# Fitting a helical minibinder to a Helicobacter pylori fucosyltransferase

A surface that mixes oily side chains, charges and exposed backbone poses a chemical problem: a binder must cover the nonpolar parts without leaving polar groups buried and unpaired. The site studied here, on alpha-1,2-fucosyltransferase from Helicobacter pylori, combined all of these across its helices and loops. Nothing was measured in a laboratory; structures and outcomes alike were computed predictions.

Target sequence: MAFKVVQICGGLGNQMFQYAFAKSLQKHLNTPVLLDTTSFDWSHRKMQLELFPIDLPYASEKEIAMAKMQHLPKLVRNVLKRMGFDRVSQEIVFEYEPKLLKPSRLTYFYGYFQDPRYFDAISSLIKQTFTLPPPPRKWK

Starting binder sequence: MRSAAELVEIFVDYQFFALVLASYLGEFDELEEELDLWVEILRERIEEEEGPPSLFRALDDFERHRRRLIRRRRRRFRRR

Predicted complex (target, then binder):
Amino acid sequence: MAFKVVQICGGLGNQMFQYAFAKSLQKHLNTPVLLDTTSFDWSHRKMQLELFPIDLPYASEKEIAMAKMQHLPKLVRNVLKRMGFDRVSQEIVFEYEPKLLKPSRLTYFYGYFQDPRYFDAISSLIKQTFTLPPPPRKWK
Amino acid sequence: MRSAAELVEIFVDYQFFALVLASYLGEFDELEEELDLWVEILRERIEEEEGPPSLFRALDDFERHRRRLIRRRRRRFRRR
Repeated sequence: MAFKVVQICGGLGNQMFQYAFAKSLQKHLNTPVLLDTTSFDWSHRKMQLELFPIDLPYASEKEIAMAKMQHLPKLVRNVLKRMGFDRVSQEIVFEYEPKLLKPSRLTYFYGYFQDPRYFDAISSLIKQTFTLPPPPRKWK
Repeated sequence: MRSAAELVEIFVDYQFFALVLASYLGEFDELEEELDLWVEILRERIEEEEGPPSLFRALDDFERHRRRLIRRRRRRFRRR
């Protein structure tokens, strides 16, 4: 079964947009979508999405490598990319790209996706997922 | 156990996403009430920990930015 991987990186706000895109991708394509959280292994930033009841699994190192075509020899991967068979998305900064949600050869998604149009079809689910819990009552 | 500084950082990041979502859905009043409650609690937490004045300034600065953004978005929403 084909699967897709979405990078999670940066601060919590960026992580929330990236998750919303990933969940929308899953719903639009009815395809497994996994989160690549390995950026936090090399950063002082922390994975904080687990503050919320997110519902997507994390990708293993092998799944990430496969999604990035890194299981292939470098020469083969470069030839495929030149022929238009690259499976890694370009980061789309500040522009909404609706074709990312449509069926395609892409398997690894790199970007911030800071546009609510990416998750319009599931906006209620995203709102429910990211509702803050009541503040702690410790101070009363 | 998160410090006041960590909670303020989380809140500022959350607020950014929540404002974008609320602007898209046209649901400003409910969001504004929720955010105001959190700001009150964070201020109390900063006082309890005797946190640096810079934490209060960060909250004040973001609250002013938030209020400007909400006013602009309400005008655009009403024109739909």

The 80-residue starting binder had no reliably modelled position on the target. Each design added substitutions to the best design so far and was compared with it.

## 1. D13V + E48R

D13V + E48R was predicted to weaken binding. The binder lost an acid in its first helix and reversed a charge in its second. Neither sequence docked convincingly, so contacts could not explain the decline, and the starting design was retained.

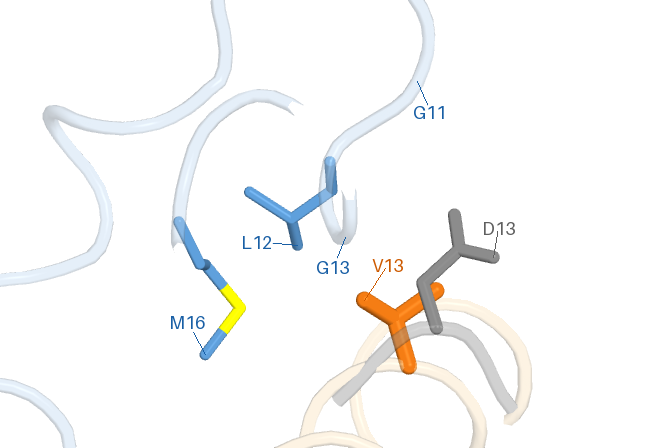
D13V near target Leu12, Gly13 and Met16, with the old side chain in gray, the new one in orange and target residues in blue. The close-ups each come from a single predicted structure, whose polar contacts are dashed; the text counts only contacts that most of the models share.

## 2. F16T + F17W

Predicted affinity fell with F16T + F17W. Of these neighboring rings in the binder's first helix, one became small and polar and the other grew bulkier. The placement remained uncertain, and both substitutions were dropped.

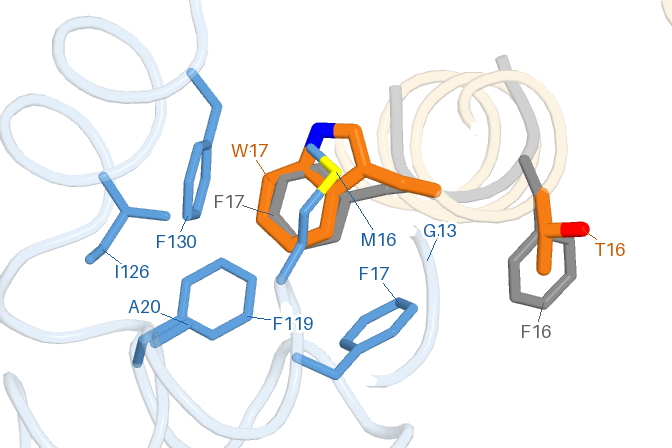
F16T + F17W, shown with target Met16, Phe17, Phe119, Ile126 and Phe130.

## 3. Y14M + E27N

Y14M + E27N was inferior by the score. It removed an aromatic ring and its hydroxyl from the binder's first helix, and a negative charge from the following loop. With no dependable structure to interpret, the cause stayed unknown. The starting design stood.

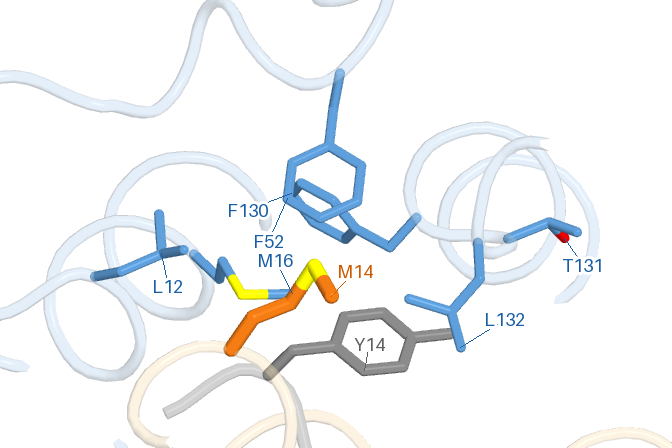
Y14M beside target Met16, Phe52, Phe130 and Leu132.

## 4. E34Y + E48S

Predicted affinity was essentially unchanged by E34Y + E48S. Exchanging two acids in the binder's second helix for neutral, hydroxyl-bearing residues did not settle its position on the target, and the pair was not kept.

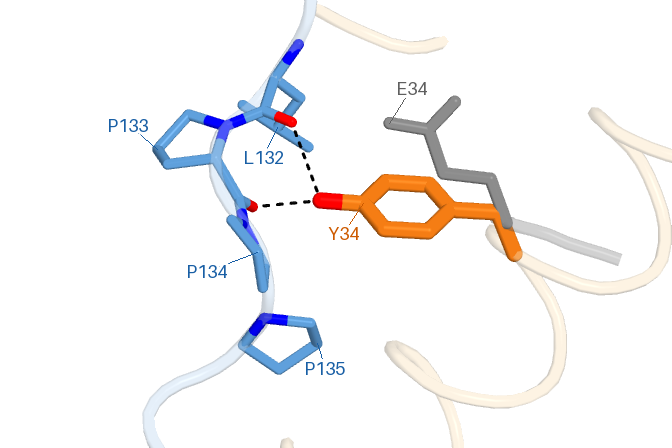
E34Y alongside target Leu132, Pro133, Pro134 and Pro135.

## 5. L21K + W38L

The design carrying L21K + W38L was predicted to bind worse. A charge replaced a hydrocarbon in the binder's first helix, and a large ring disappeared from its second. Both reduced the nonpolar surface on offer, but no trustworthy contacts linked that to the result. Neither was adopted.

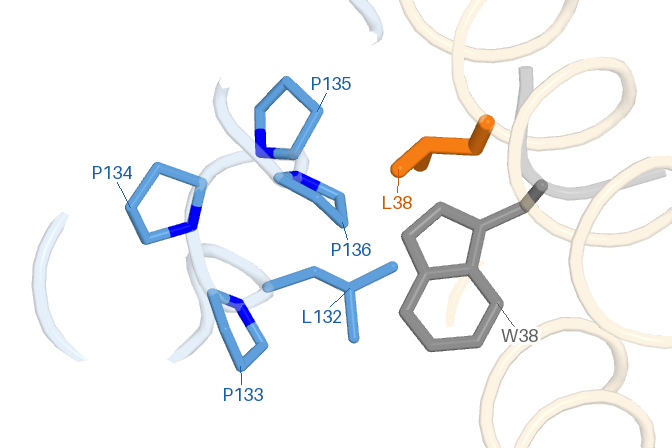
W38L next to the target stretch from Leu132 to Pro136.

## 6. D13S + F17L

D13S + F17L decreased predicted affinity. Both side chains in the binder's first helix became smaller, one losing its charge and the other its aromatic ring. The complex was again too uncertain to interpret, and the starting sequence remained the best design so far.

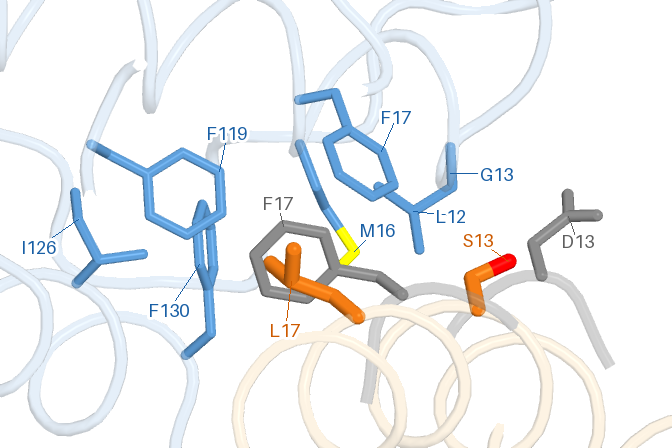
D13S + F17L, with target Leu12, Met16, Phe17, Phe119 and Phe130.

## 7. Y24H

Y24H was predicted to strengthen binding greatly, and the binder now took up a well-defined position. His24, late in its first helix, rested against target Pro116 and formed a hydrogen bond with target Asp120.

Histidine offers a flat face for a proline ring and, on a shorter reach than tyrosine's hydroxyl, a nitrogen that can donate a hydrogen bond. That geometry probably suited this spot, although the old tyrosine had no reliable contacts for comparison. As the only substitution, Y24H accounted for the gain and was carried forward.

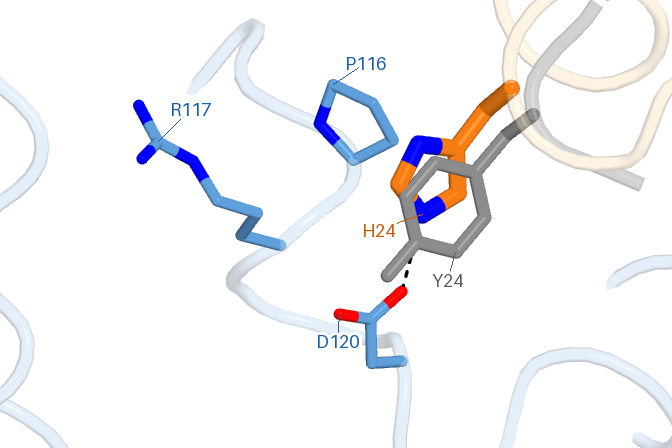
Y24H near target Pro116, Arg117 and Asp120.

## 8. L7Q + V20T

Predicted affinity decreased with L7Q + V20T, both in the binder's first helix. Thr20 lay against target Phe17 and Pro116 just as valine had, whereas Gln7 gave up leucine's packing against target Trp139. Binder Trp38 also lost touch with Trp139, and binder Glu34 lost its hydrogen bond to the backbone of target Leu132.

A polar amide may have been a poor cover for the tryptophan ring, though the two substitutions were not separated. Design 7 stayed in place.

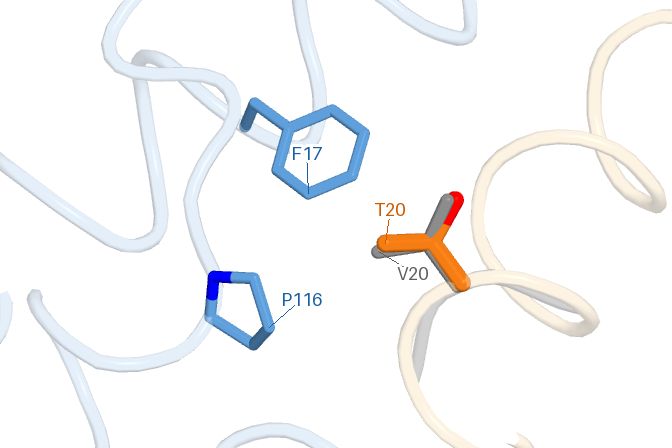
V20T beside target Phe17 and Pro116.

## 9. D13N + F17Q

With D13N + F17Q, predicted affinity fell sharply and the defined binding position was lost. Binder Asp13 had touched target Leu12, while binder Phe17 had nestled among target Met16, Phe17, Phe119, Ile126 and Phe130. Putting a polar glutamine into that oily pocket was the likelier cause, but the lost charge could have contributed. Both substitutions were discarded.

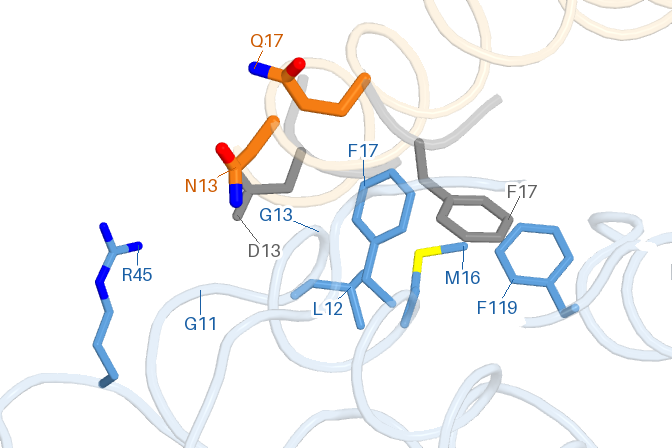
D13N + F17Q, laid onto the earlier design's pose, with target Leu12, Met16, Phe17, Arg45 and Phe119.

## 10. V20T + E34R

V20T + E34R was superior by the score. Binder Thr20 again preserved the contacts with target Phe17 and Pro116. In the binder's second helix, Arg34 kept glutamate's hydrogen bond to the backbone of target Leu132 and added packing along Leu132, Pro133 and Pro134. Elsewhere, binder Glu9 gained a salt bridge with target Arg45, binder Leu37 met target Pro135, and binder Trp38 hydrogen-bonded to the backbone of target Pro133.

Arginine's long side chain can lie along a loop while donating hydrogen bonds to its carbonyls, which plausibly helped. Neither substitution was tested alone, and the pair was carried forward together.

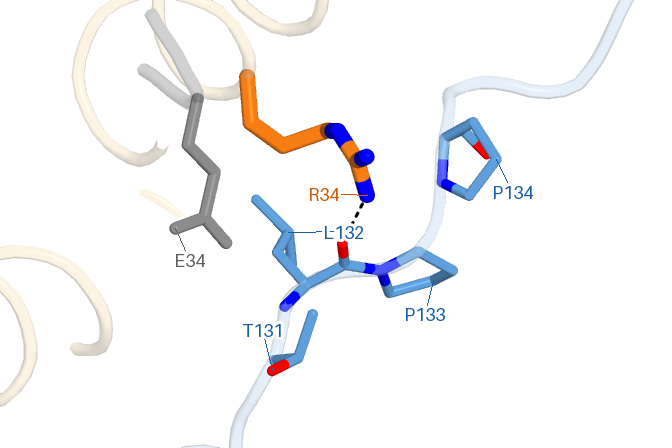
E34R alongside target Thr131, Leu132, Pro133 and Pro134.

## 11. F17L + E48Q

F17L + E48Q was predicted to bind much worse. Binder Leu17 still reached target Met16, Phe17 and Phe130, but no longer Phe119 or Ile126. Binder Gln48 lost glutamate's faint contact with target Trp139. The smaller leucine probably left the pocket underfilled, suggesting that hydrophobicity alone was insufficient. Design 10 remained the best design so far.

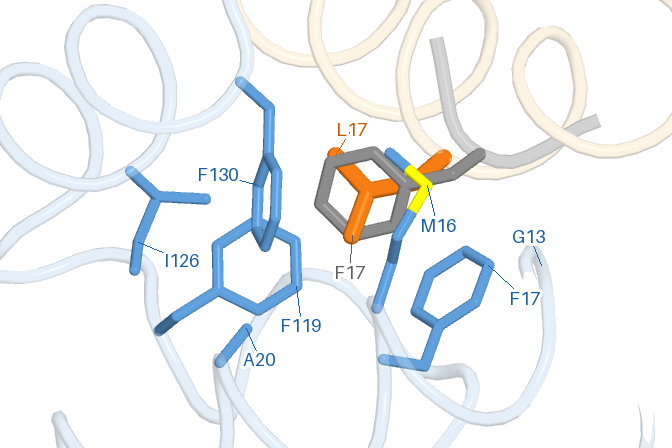
F17L among target Met16, Phe17, Phe119, Ile126 and Phe130.

## 12. F17Y + E48M

F17Y + E48M caused a large decrease in predicted affinity. Like leucine, binder Tyr17 kept target Met16, Phe17 and Phe130 but lost Phe119 and Ile126, and binder Met48 made no lasting contact. The added hydroxyl may have prevented the ring from seating fully.

Tryptophan, leucine, glutamine and tyrosine had each appeared at binder position 17 in poorer designs, always with another substitution. Together they suggested a pocket selective for both shape and nonpolar character. This pair was also dropped.

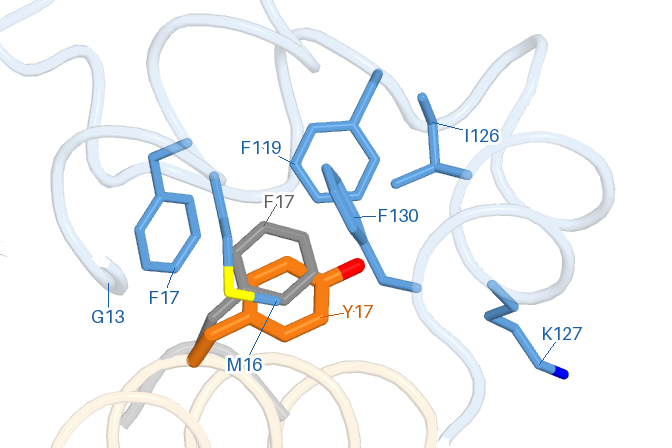
F17Y among target Met16, Phe17, Phe119, Ile126 and Phe130.

## 13. R2M + I10E

Predicted affinity fell with R2M + I10E. In the binder's first helix, Ile10 had packed against target Leu51; Glu10 instead touched target Leu12 and formed a salt bridge with target Arg45. Binder position 2 merely shifted from grazing target Leu51 to grazing Gln48. The new ion pair may not have repaid the loss of nonpolar packing, and design 10 was retained.

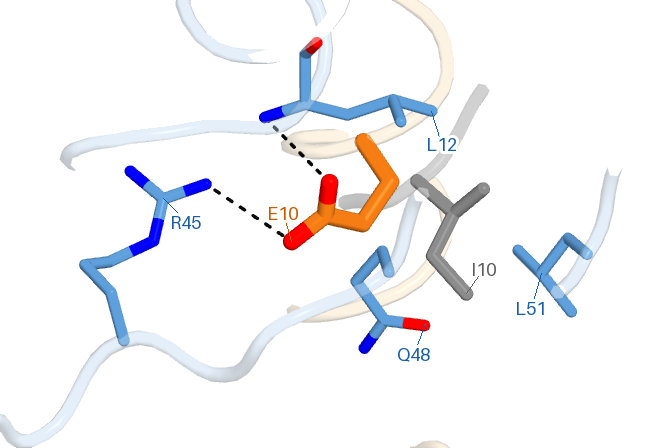
I10E near target Leu12, Arg45, Gln48 and Leu51.

## 14. V12I + L37G

Predicted affinity rose with V12I + L37G. Position 12 in the binder's first helix made no steady target contact as either residue, while Gly37 in its second helix surrendered leucine's packing against target Pro135. These contacts did not explain the improvement, particularly as glycine usually destabilizes a helix. Both substitutions were carried forward, with neither singled out for credit.

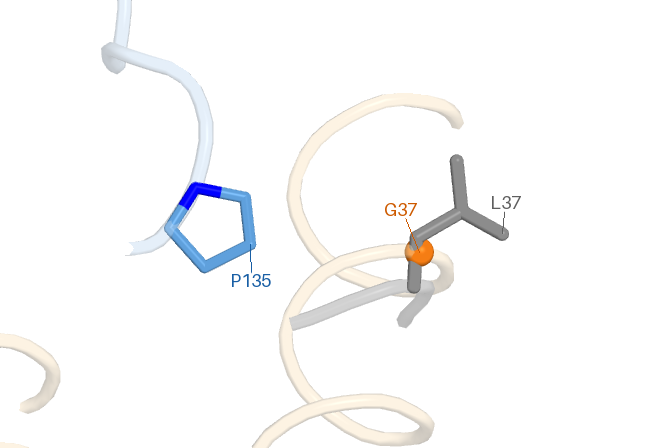
L37G beside target Pro135.

## 15. I41V

I41V left predicted affinity about the same. Shortening this side chain in the binder's second helix preserved its contact with target Trp139 but removed the one with Pro135, and binder Leu7 also slipped away from Trp139. This end of the interface seemed to tolerate somewhat looser packing. Design 14 remained the best design so far.

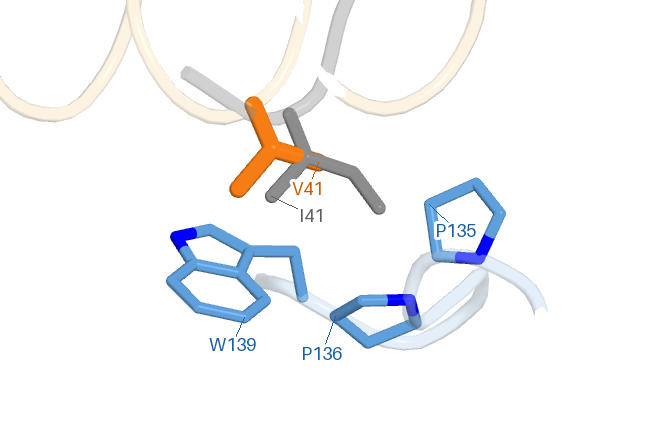
I41V near target Pro135, Pro136 and Trp139.

## 16. Y14W + R45F

Y14W + R45F was predicted to weaken binding. Binder Trp14 packed against target Met16, Phe52 and Leu132 as tyrosine had, but lacked its hydrogen bonds to the backbone of target Phe130 and Leu132. Binder Phe45 lost arginine's marginal contact with target Trp139, and the salt bridge between binder Asp13 and target Arg45 disappeared.

Tryptophan's ring nitrogen probably could not stand in for the tyrosine hydroxyl, although R45F may have shared responsibility. Neither substitution was kept.

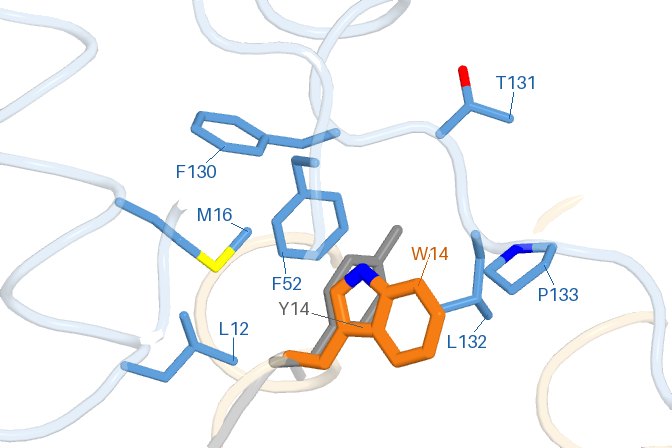
Y14W with target Met16, Phe52, Phe130 and Leu132.

## 17. F16R

F16R made no appreciable difference to predicted affinity. Neither side chain at this position in the binder's first helix held a contact with the target, which probably explained why so drastic a chemical change was tolerated. It was not adopted.

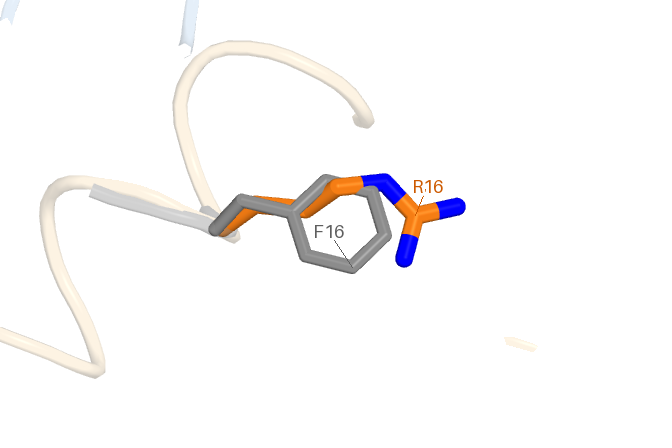
F16R, with no target residue close enough to be drawn.

## What the target favored

Design 14 was the best overall and was predicted to bind far better than the start, with a confidently modelled interface. It carried V12I + V20T + Y24H + E34R + L37G.

Final binder sequence: MRSAAELVEIFIDYQFFALTLASHLGEFDELEERLDGWVEILRERIEEEEGPPSLFRALDDFERHRRRLIRRRRRRFRRR

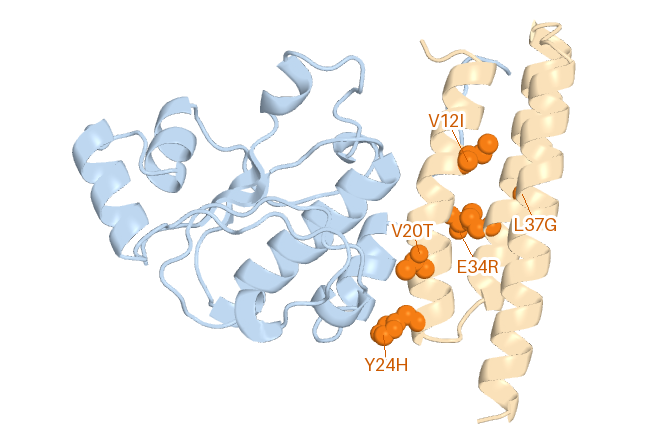
The final complex, with the target in pale blue, the binder in pale orange and side chains that differ from the start as orange spheres.

The predictions favored a closely fitted nonpolar center with polar groups placed around it. The clearest evidence supported histidine at binder position 24, meeting target Pro116 and Asp120. Paired substitutions pointed to phenylalanine at binder position 17 for the pocket lined by target Met16, Phe17, Phe119, Ile126 and Phe130, and to tyrosine at position 14, combining packing with backbone hydrogen bonds. They also favored nonpolar side chains at binder positions 7 and 10, covering target Trp139 and Leu51.

Along the target's proline-rich loop, binder Arg34 and Trp38 hydrogen-bonded to the backbone, while Trp38 and Ile41 supplied packing. Binder Thr20 covered target Phe17 and Pro116, and binder Leu21 lay against target Phe119 and Lys127. Acids completed the modelled interface, with binder Glu9 and Asp13 pairing with target Arg45, and binder Glu27 and Glu30 with target Lys127, though their individual contributions were not isolated.

The predictions argued against shrinking or adding polarity to binder Phe17, removing the hydroxyl of Tyr14, or trading the nonpolar contacts of Leu7 and Ile10 for polar groups, even when a salt bridge resulted. There was more latitude at binder position 16, which made no steady contact, and at position 41, where valine served about as well as isoleucine.